User: What surface of the target, a DUF4160 domain-containing protein, does this nanobody cover?

Target: MPTIALFFGMVVQMYWRDHAPPHFHVFYQGYEGSIAIETGELIAGNLPKTAKRLLRDWTATHRTELLENWDRGRLQMPFNSIQGADYDD

Starting nanobody: QVQLQESGGGLVQPGGSLRLSCAASGFLDGVAEMSWVRQAPGEGREWVSSIFLESGLIFYAKSVKGRFTIARDNVKNTLYLLMDSLKSDDTAVYYCAKATSFGPGAPESWGQGTQVTVSS

This is the structural model for those sequences.
């Protein structure tokens, strides 16, 4: 699966699905979760509270880039890498 | 075995309303998401709306937001799609789907679909 961002030990991956809202996946310290791009909220799986808060803020900062990647996935195009939250600080 | 059955489709004039139903068995057996997906003639499948059963979160595609409402009846194990202000662009076969996880290759189940036709 394509990794689109990596920061603070979080691996962010994306793949398009035709039956779910635009979203991405996060792997962190053995946890796995899916985040809706529109809201930055956890929609499936489980992530620590601090990771969820950081990902909500990161999603808001990069929402346009994330939605562009979702469309790229739908069109079977390569994803763009997105700058991690460690740079945003 | 997974059993999803859509109903409630039909022919309606622009501006009209319909309610679609999806009867499902095993609604509580680890299902993470229930969704409506539609497919117009000659097009790929288009996600319409989802409800996430653990969180209760609900999402709509931009093309239907404000006009469609997803709802669930826990007593009847039935998912609904209430469609208002229908347009010709809403003409499609509407499918109910359920998913137990979100990883690549994750199993999912689909109904046979119900036809919605909006024409003047």
């Amino acid at each position: 699966m394509p990794t689109i961002a990596l920061f603070f030990g979080m691996v962010v991956q994306m793949y398009w699905r035709d039956h779910a809202p635009p979203h991405f996946h996060v792997f962190y310290q053995g946890y796995e979760g899916s985040i809706a791009i529109e809201t930055g909220e956890l929609i499936a799986g489980n992530l620590p509270k601090t990771a969820k808060r950081l990902l909500r803020d990161w999603t808001a900062t990069h929402r346009t880039e994330l939605l562009e990647n979702w469309d790229r996935g739908r069109l079977q195009m390569p994803f763009n890498s997105i700058q991690g939250a460690d740079y945003d600080d | 075995q997974v059993q999803l059955q859509e109903s409630g489709g039909g022919l309606v004039q622009p501006g009209g309303s319909l309610r679609l139903s999806c009867a499902a068995s095993g609604f509580l057996d680890g299902v993470a998401e229930m969704s409506w997906v539609r497919q117009a003639p000659g097009e790929g499948r288009e996600w319409v709306s989802s409800i996430f059963l653990e969180s209760g979160l609900i999402f709509y595609a931009k093309s239907v937001k404000g006009r469609f409402t997803i709802a669930r009846d826990n007593v009847k194990n039935t998912l609904y799609l209430l469609m208002d202000s229908l347009k010709s662009d809403d003409t499609a076969v509407y499918y109910c789907a359920k998913a137990t996880s979100f990883g690549p290759g994750a199993p999912e189940s689909w109904g046979q679909g119900t036809q919605v036709t909006v024409s003047s």

Model: Mostly loops, including the target's Y15 to P22 stretch and a patch from A36 to A44. Numbering runs sequentially along each chain, not by an antibody scheme. None of these binders has been made or assayed, so structures and outcomes alike are predictions.

User: The start is our current lead. Its S35, in CDR1, hydrogen-bonds to the backbone of target H19. What does S35M do to predicted affinity?

Model: Lowers it sharply, and no reliable pose emerges. Methionine lacks the hydroxyl and is probably too long here.

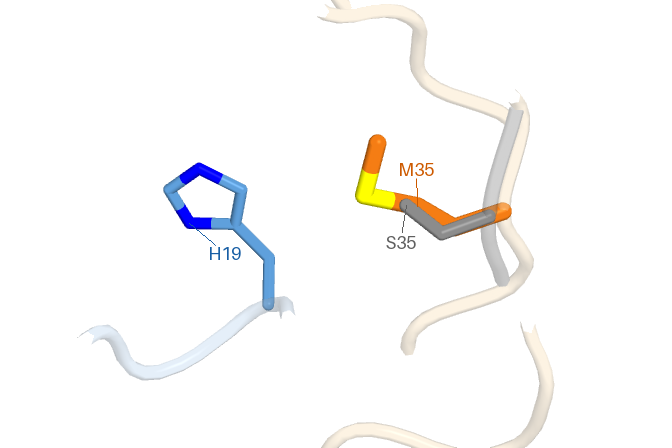
S35M beside target H19, with the old side chain gray, the new one orange and target residues blue. In every panel, a dashed line is a polar contact in that particular model; only those that persist from model to model count as bonds in the text.

User: E33, in CDR1, rests against target A20. Does E33S hurt predicted binding?

Model: No, it is essentially unchanged. Serine makes no lasting contact, suggesting that this packing adds little.

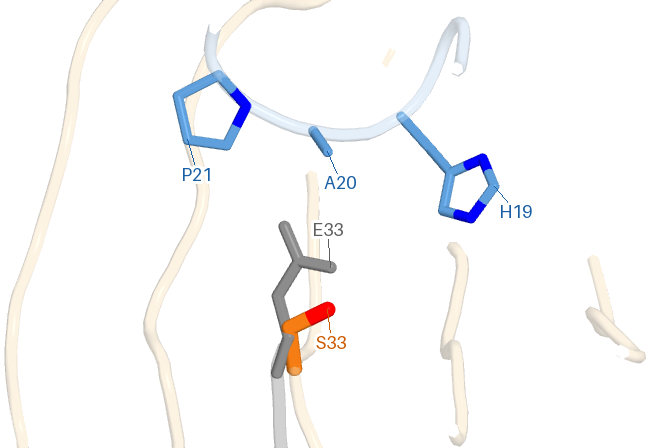
E33S beside target H19, A20 and P21.

User: F59, in CDR2, lies against target P21, A36 and I43. True or false: with F59H, predicted binding falls below the current lead's.

Model: True, far below, with no dependable pose. Histidine is probably too polar for this hydrophobic patch.

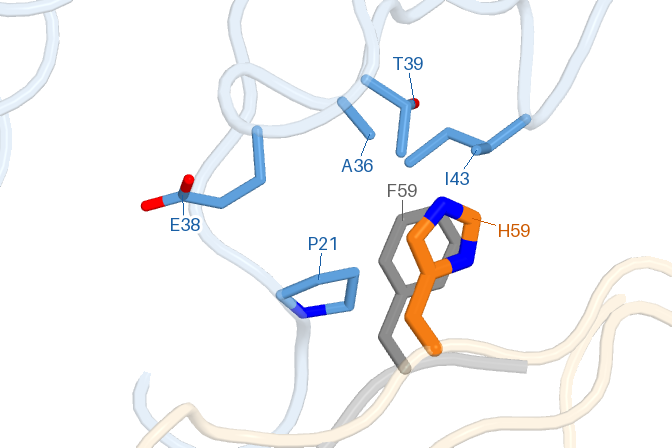
F59H with target P21, A36, E38, T39 and I43.

User: L57, in CDR2, leans on target E41. Claim: L57E and the current lead bind about equally.

Model: False; the variant is predicted to bind worse. Glutamate only grazes target E41, L42 and I43, and E41 may repel it.

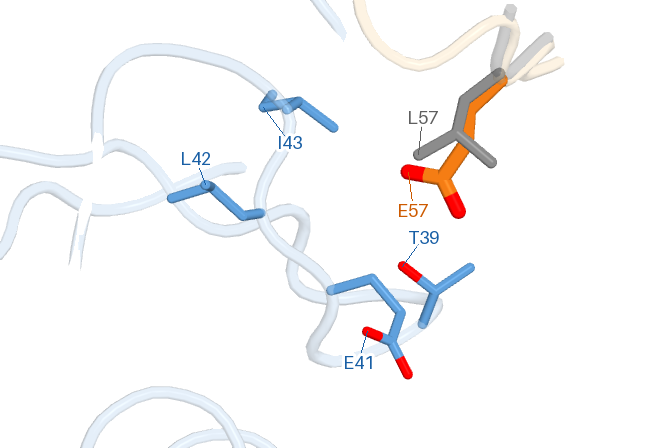
L57E near target T39, E41, L42 and I43.

User: Back to binder E33, against target A20. Is predicted binding better or worse with E33F?

Model: Neither; it looks about equal. The ring covers target H19 and A20, apparently with no net benefit.

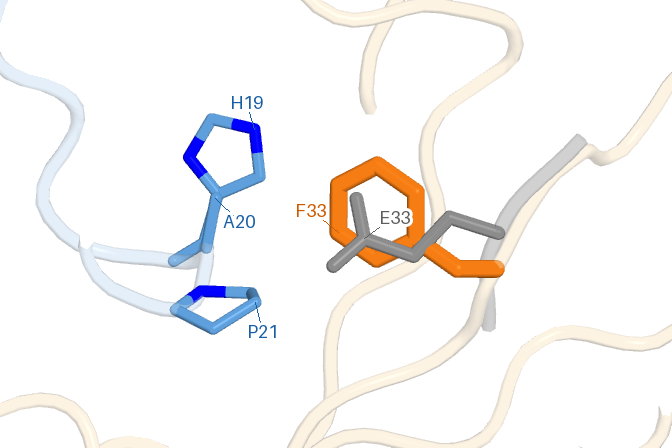
E33F beside target H19, A20 and P21.

User: S50, in CDR2, just brushes target H19, A20 and P21. Does S50D enhance modelled binding?

Model: No, it diminishes it, and the pose is uncertain. Burying a charge against this loop may be costly.

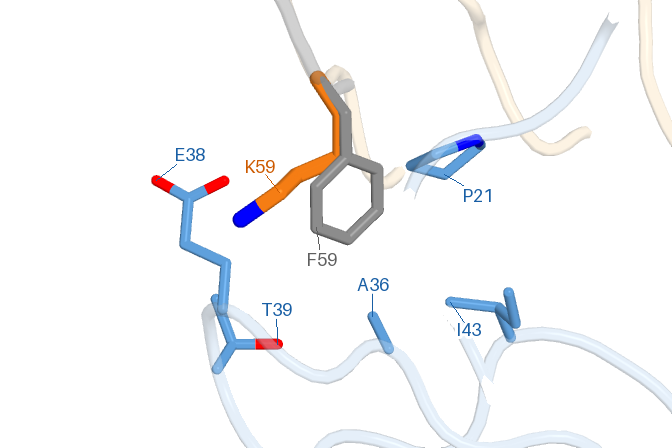
F59K, laid onto the earlier design's pose, with target P21, A36 and I43.

User: That covers position 50 out of turn: the step just before S50D is F59K, replacing the ring against target P21, A36 and I43. What does it do to predicted affinity?

Model: Lowers it greatly, leaving no trustworthy pose. A flexible, charged lysine seems a poor substitute on nonpolar ground. After F59K and then S50D, the start remains the current lead.

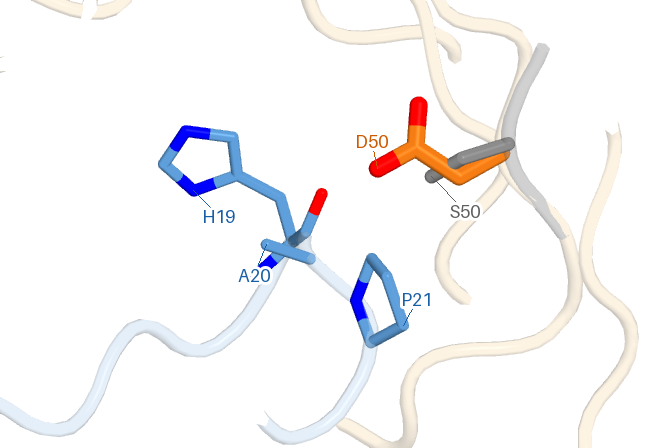
S50D beside target H19, A20 and P21.

User: F102, in CDR3, touches target A44 and forms a backbone hydrogen bond to Y15. Does F102L hurt predicted binding?

Model: No, it helps greatly and gives the new lead. Leucine nestles against target H23, S34, I43 and A44, with a backbone hydrogen bond to H25. Binder E33 also gains a hydrogen bond to target H19. The smaller side chain may let CDR3 seat more snugly.

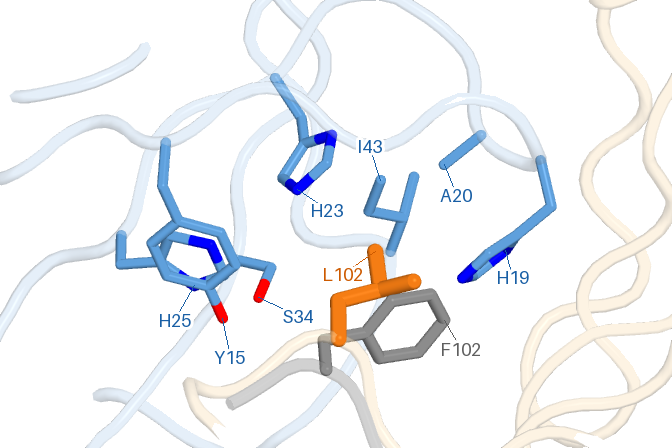
F102L with target Y15, H23, H25, S34 and I43.

User: E108, in CDR3, forms a salt bridge with target R17 and a hydrogen bond to H19, and sits near D18. True or false: with E108A, predicted binding falls below the current lead's.

Model: False; it improves, and the replacement is kept. Alanine touches target H19, though binder L102 loses target A44. Relief from the negative charge of target D18 plausibly outweighs the lost bonds.

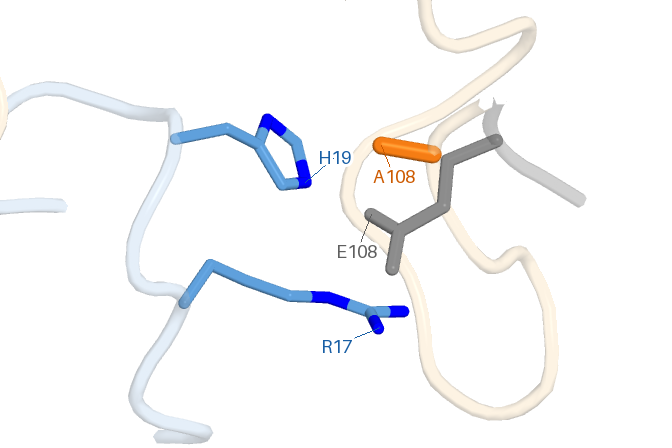
E108A beside target R17 and H19.

User: Binder F59 sits on target P21, A36 and I43. Claim: F59T and the current lead bind about equally.

Model: False; predicted binding is much worse. Threonine only skims target P21. Binder S50 loses its hydrogen bond, L57 moves from target E41 to I43, and binder K62 replaces K65 opposite target E38. Threonine is probably too small to cover the patch.

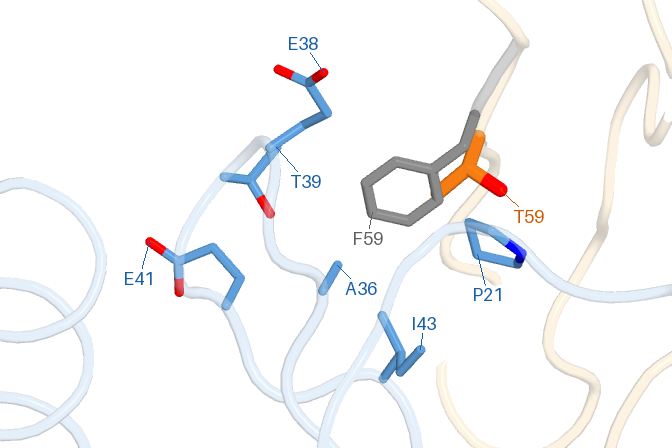
F59T with target P21, A36, E38, E41 and I43.

User: Binder E33 now touches target H19 and A20 and hydrogen-bonds to H19. Is predicted binding better or worse with E33I?

Model: Far worse. The pose shifts, leaving isoleucine faintly touching target W70, D71 and R74, while binder S50 and L57 lose contacts. Since serine and phenylalanine are tolerated in earlier steps, branching close to the backbone may be the trouble.

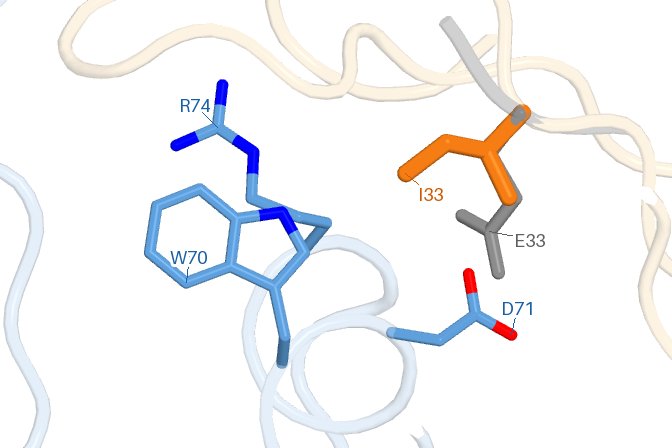
E33I near target W70, D71 and R74, with the old binder laid onto the new pose.

User: In the current lead, S50 hydrogen-bonds to the backbone of target H19. Does S50F enhance modelled binding?

Model: No, it is greatly diminished, with no convincing pose. The ring probably has no room here.

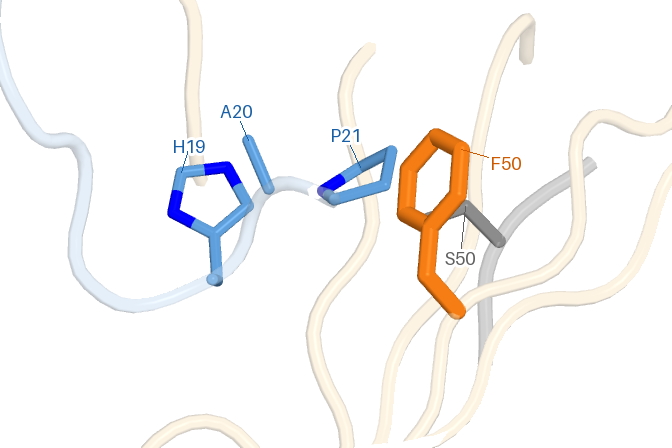
S50F beside target H19, A20 and P21.

User: G103, in CDR3, makes a backbone hydrogen bond to target R17. What does G103D do to predicted affinity?

Model: Leaves it about unchanged, so glycine stays. The bond persists, and binder W47 and L102 pick up target P22 and A44, respectively. Placing aspartate near the like-charged target E32 may offset those gains.

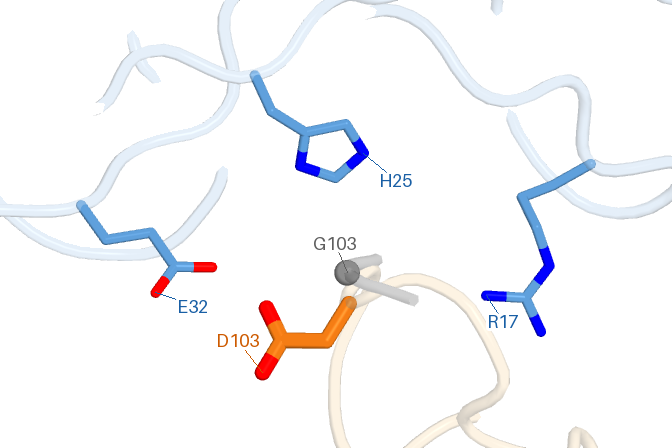
G103D with target R17, H25 and E32.

User: Binder A32, in CDR1, has no stable target contact. Does A32L hurt predicted binding?

Model: No, it helps, and joins the current lead. Leucine reaches target A44, and binder W47 gains target P22. The longer side chain likely extends the hydrophobic interface.

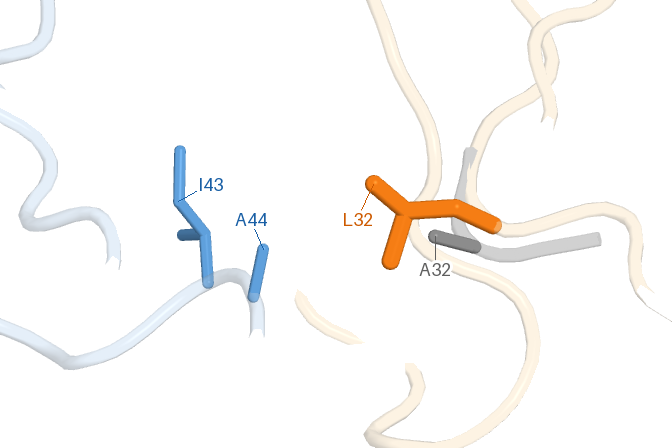
A32L beside target I43 and A44.

User: Binder L102 now lies against target H23 and I43, with a backbone hydrogen bond to R17. True or false: with L102R, predicted binding falls below the current lead's.

Model: True, by a wide margin. Arginine finds no steady partner, binder P104 moves onto target H23, S34 and I43, and binder E33 and S50 lose their bonds to target H19. This spot seems unsuited to a long, charged side chain.

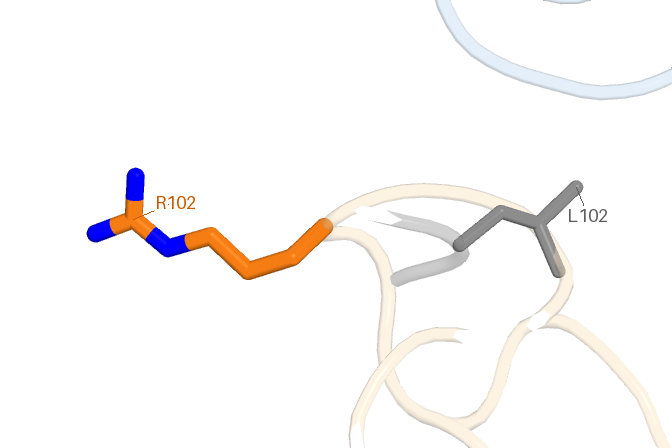
L102R, with the old binder laid onto the new pose and no target residue close enough to draw.

User: Binder A108 touches target H19. Claim: A108L and the current lead bind about equally.

Model: False; the variant is expected to bind worse. Leucine still meets target H19, but binder E33 and W110 stop packing there, and F59 loses target T39. The extra bulk may crowd its neighbors.

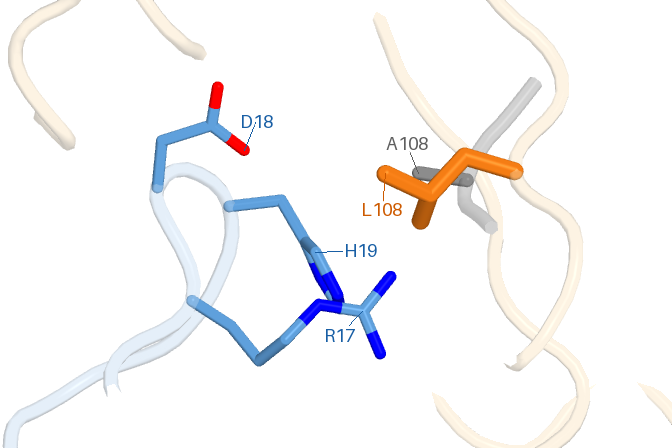
A108L beside target R17, D18 and H19.

User: Binder E33 still hydrogen-bonds to target H19 and touches H19 and A20. Is predicted binding better or worse with E33F on this lead?

Model: Neither; it looks about equal, so glutamate stays. The ring contacts both residues, perhaps making up for contacts that binder S50, L57 and F59 lose with target H19, E41 and T39.

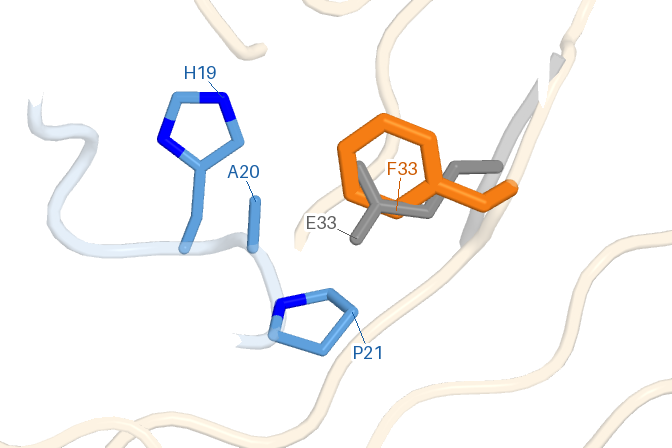
E33F with target H19, A20 and P21.

User: Which design ranks best overall?

Model: The one carrying A32L, F102L and E108A, predicted to bind far better than the start, with a confidently modelled interface.

Its sequence: QVQLQESGGGLVQPGGSLRLSCAASGFLDGVLEMSWVRQAPGEGREWVSSIFLESGLIFYAKSVKGRFTIARDNVKNTLYLLMDSLKSDDTAVYYCAKATSLGPGAPASWGQGTQVTVSS

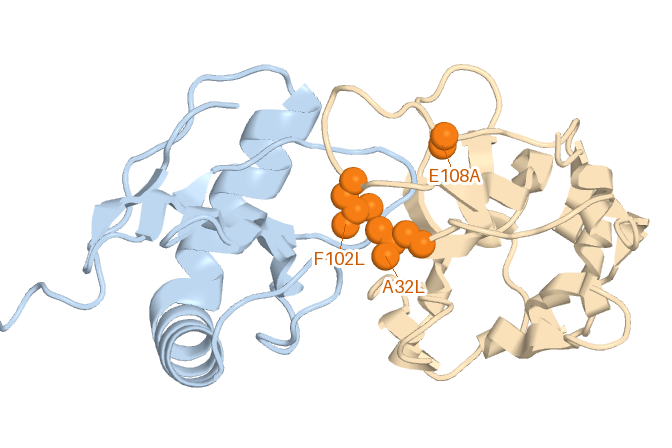
The whole final complex, with the target pale blue, the binder pale orange and side chains that differ from the start as orange spheres.

User: What does this target want from a binder?

Model: The predictions favor nonpolar cover around target P21, I43 and A44: phenylalanine at binder position 59 and leucine at 102 and 32. Beside target E41, they prefer leucine to glutamate at binder position 57.

Around target H19 they favor small binder side chains, namely hydrogen-bonding serines at 35 and 50 and alanine at 108. Framework V37, W47 and W110 also enclose that histidine, while binder R45 and K65 pair with target D18 and E38, though no step tests these positions.

Binder position 33 accepts glutamate or phenylalanine, and serine in the starting design, but isoleucine fares badly. The predictions also argue against bulk at 35, 50 and 108, polar or charged replacements at 59, arginine at 102, and acidic side chains at 50, 57 and 108.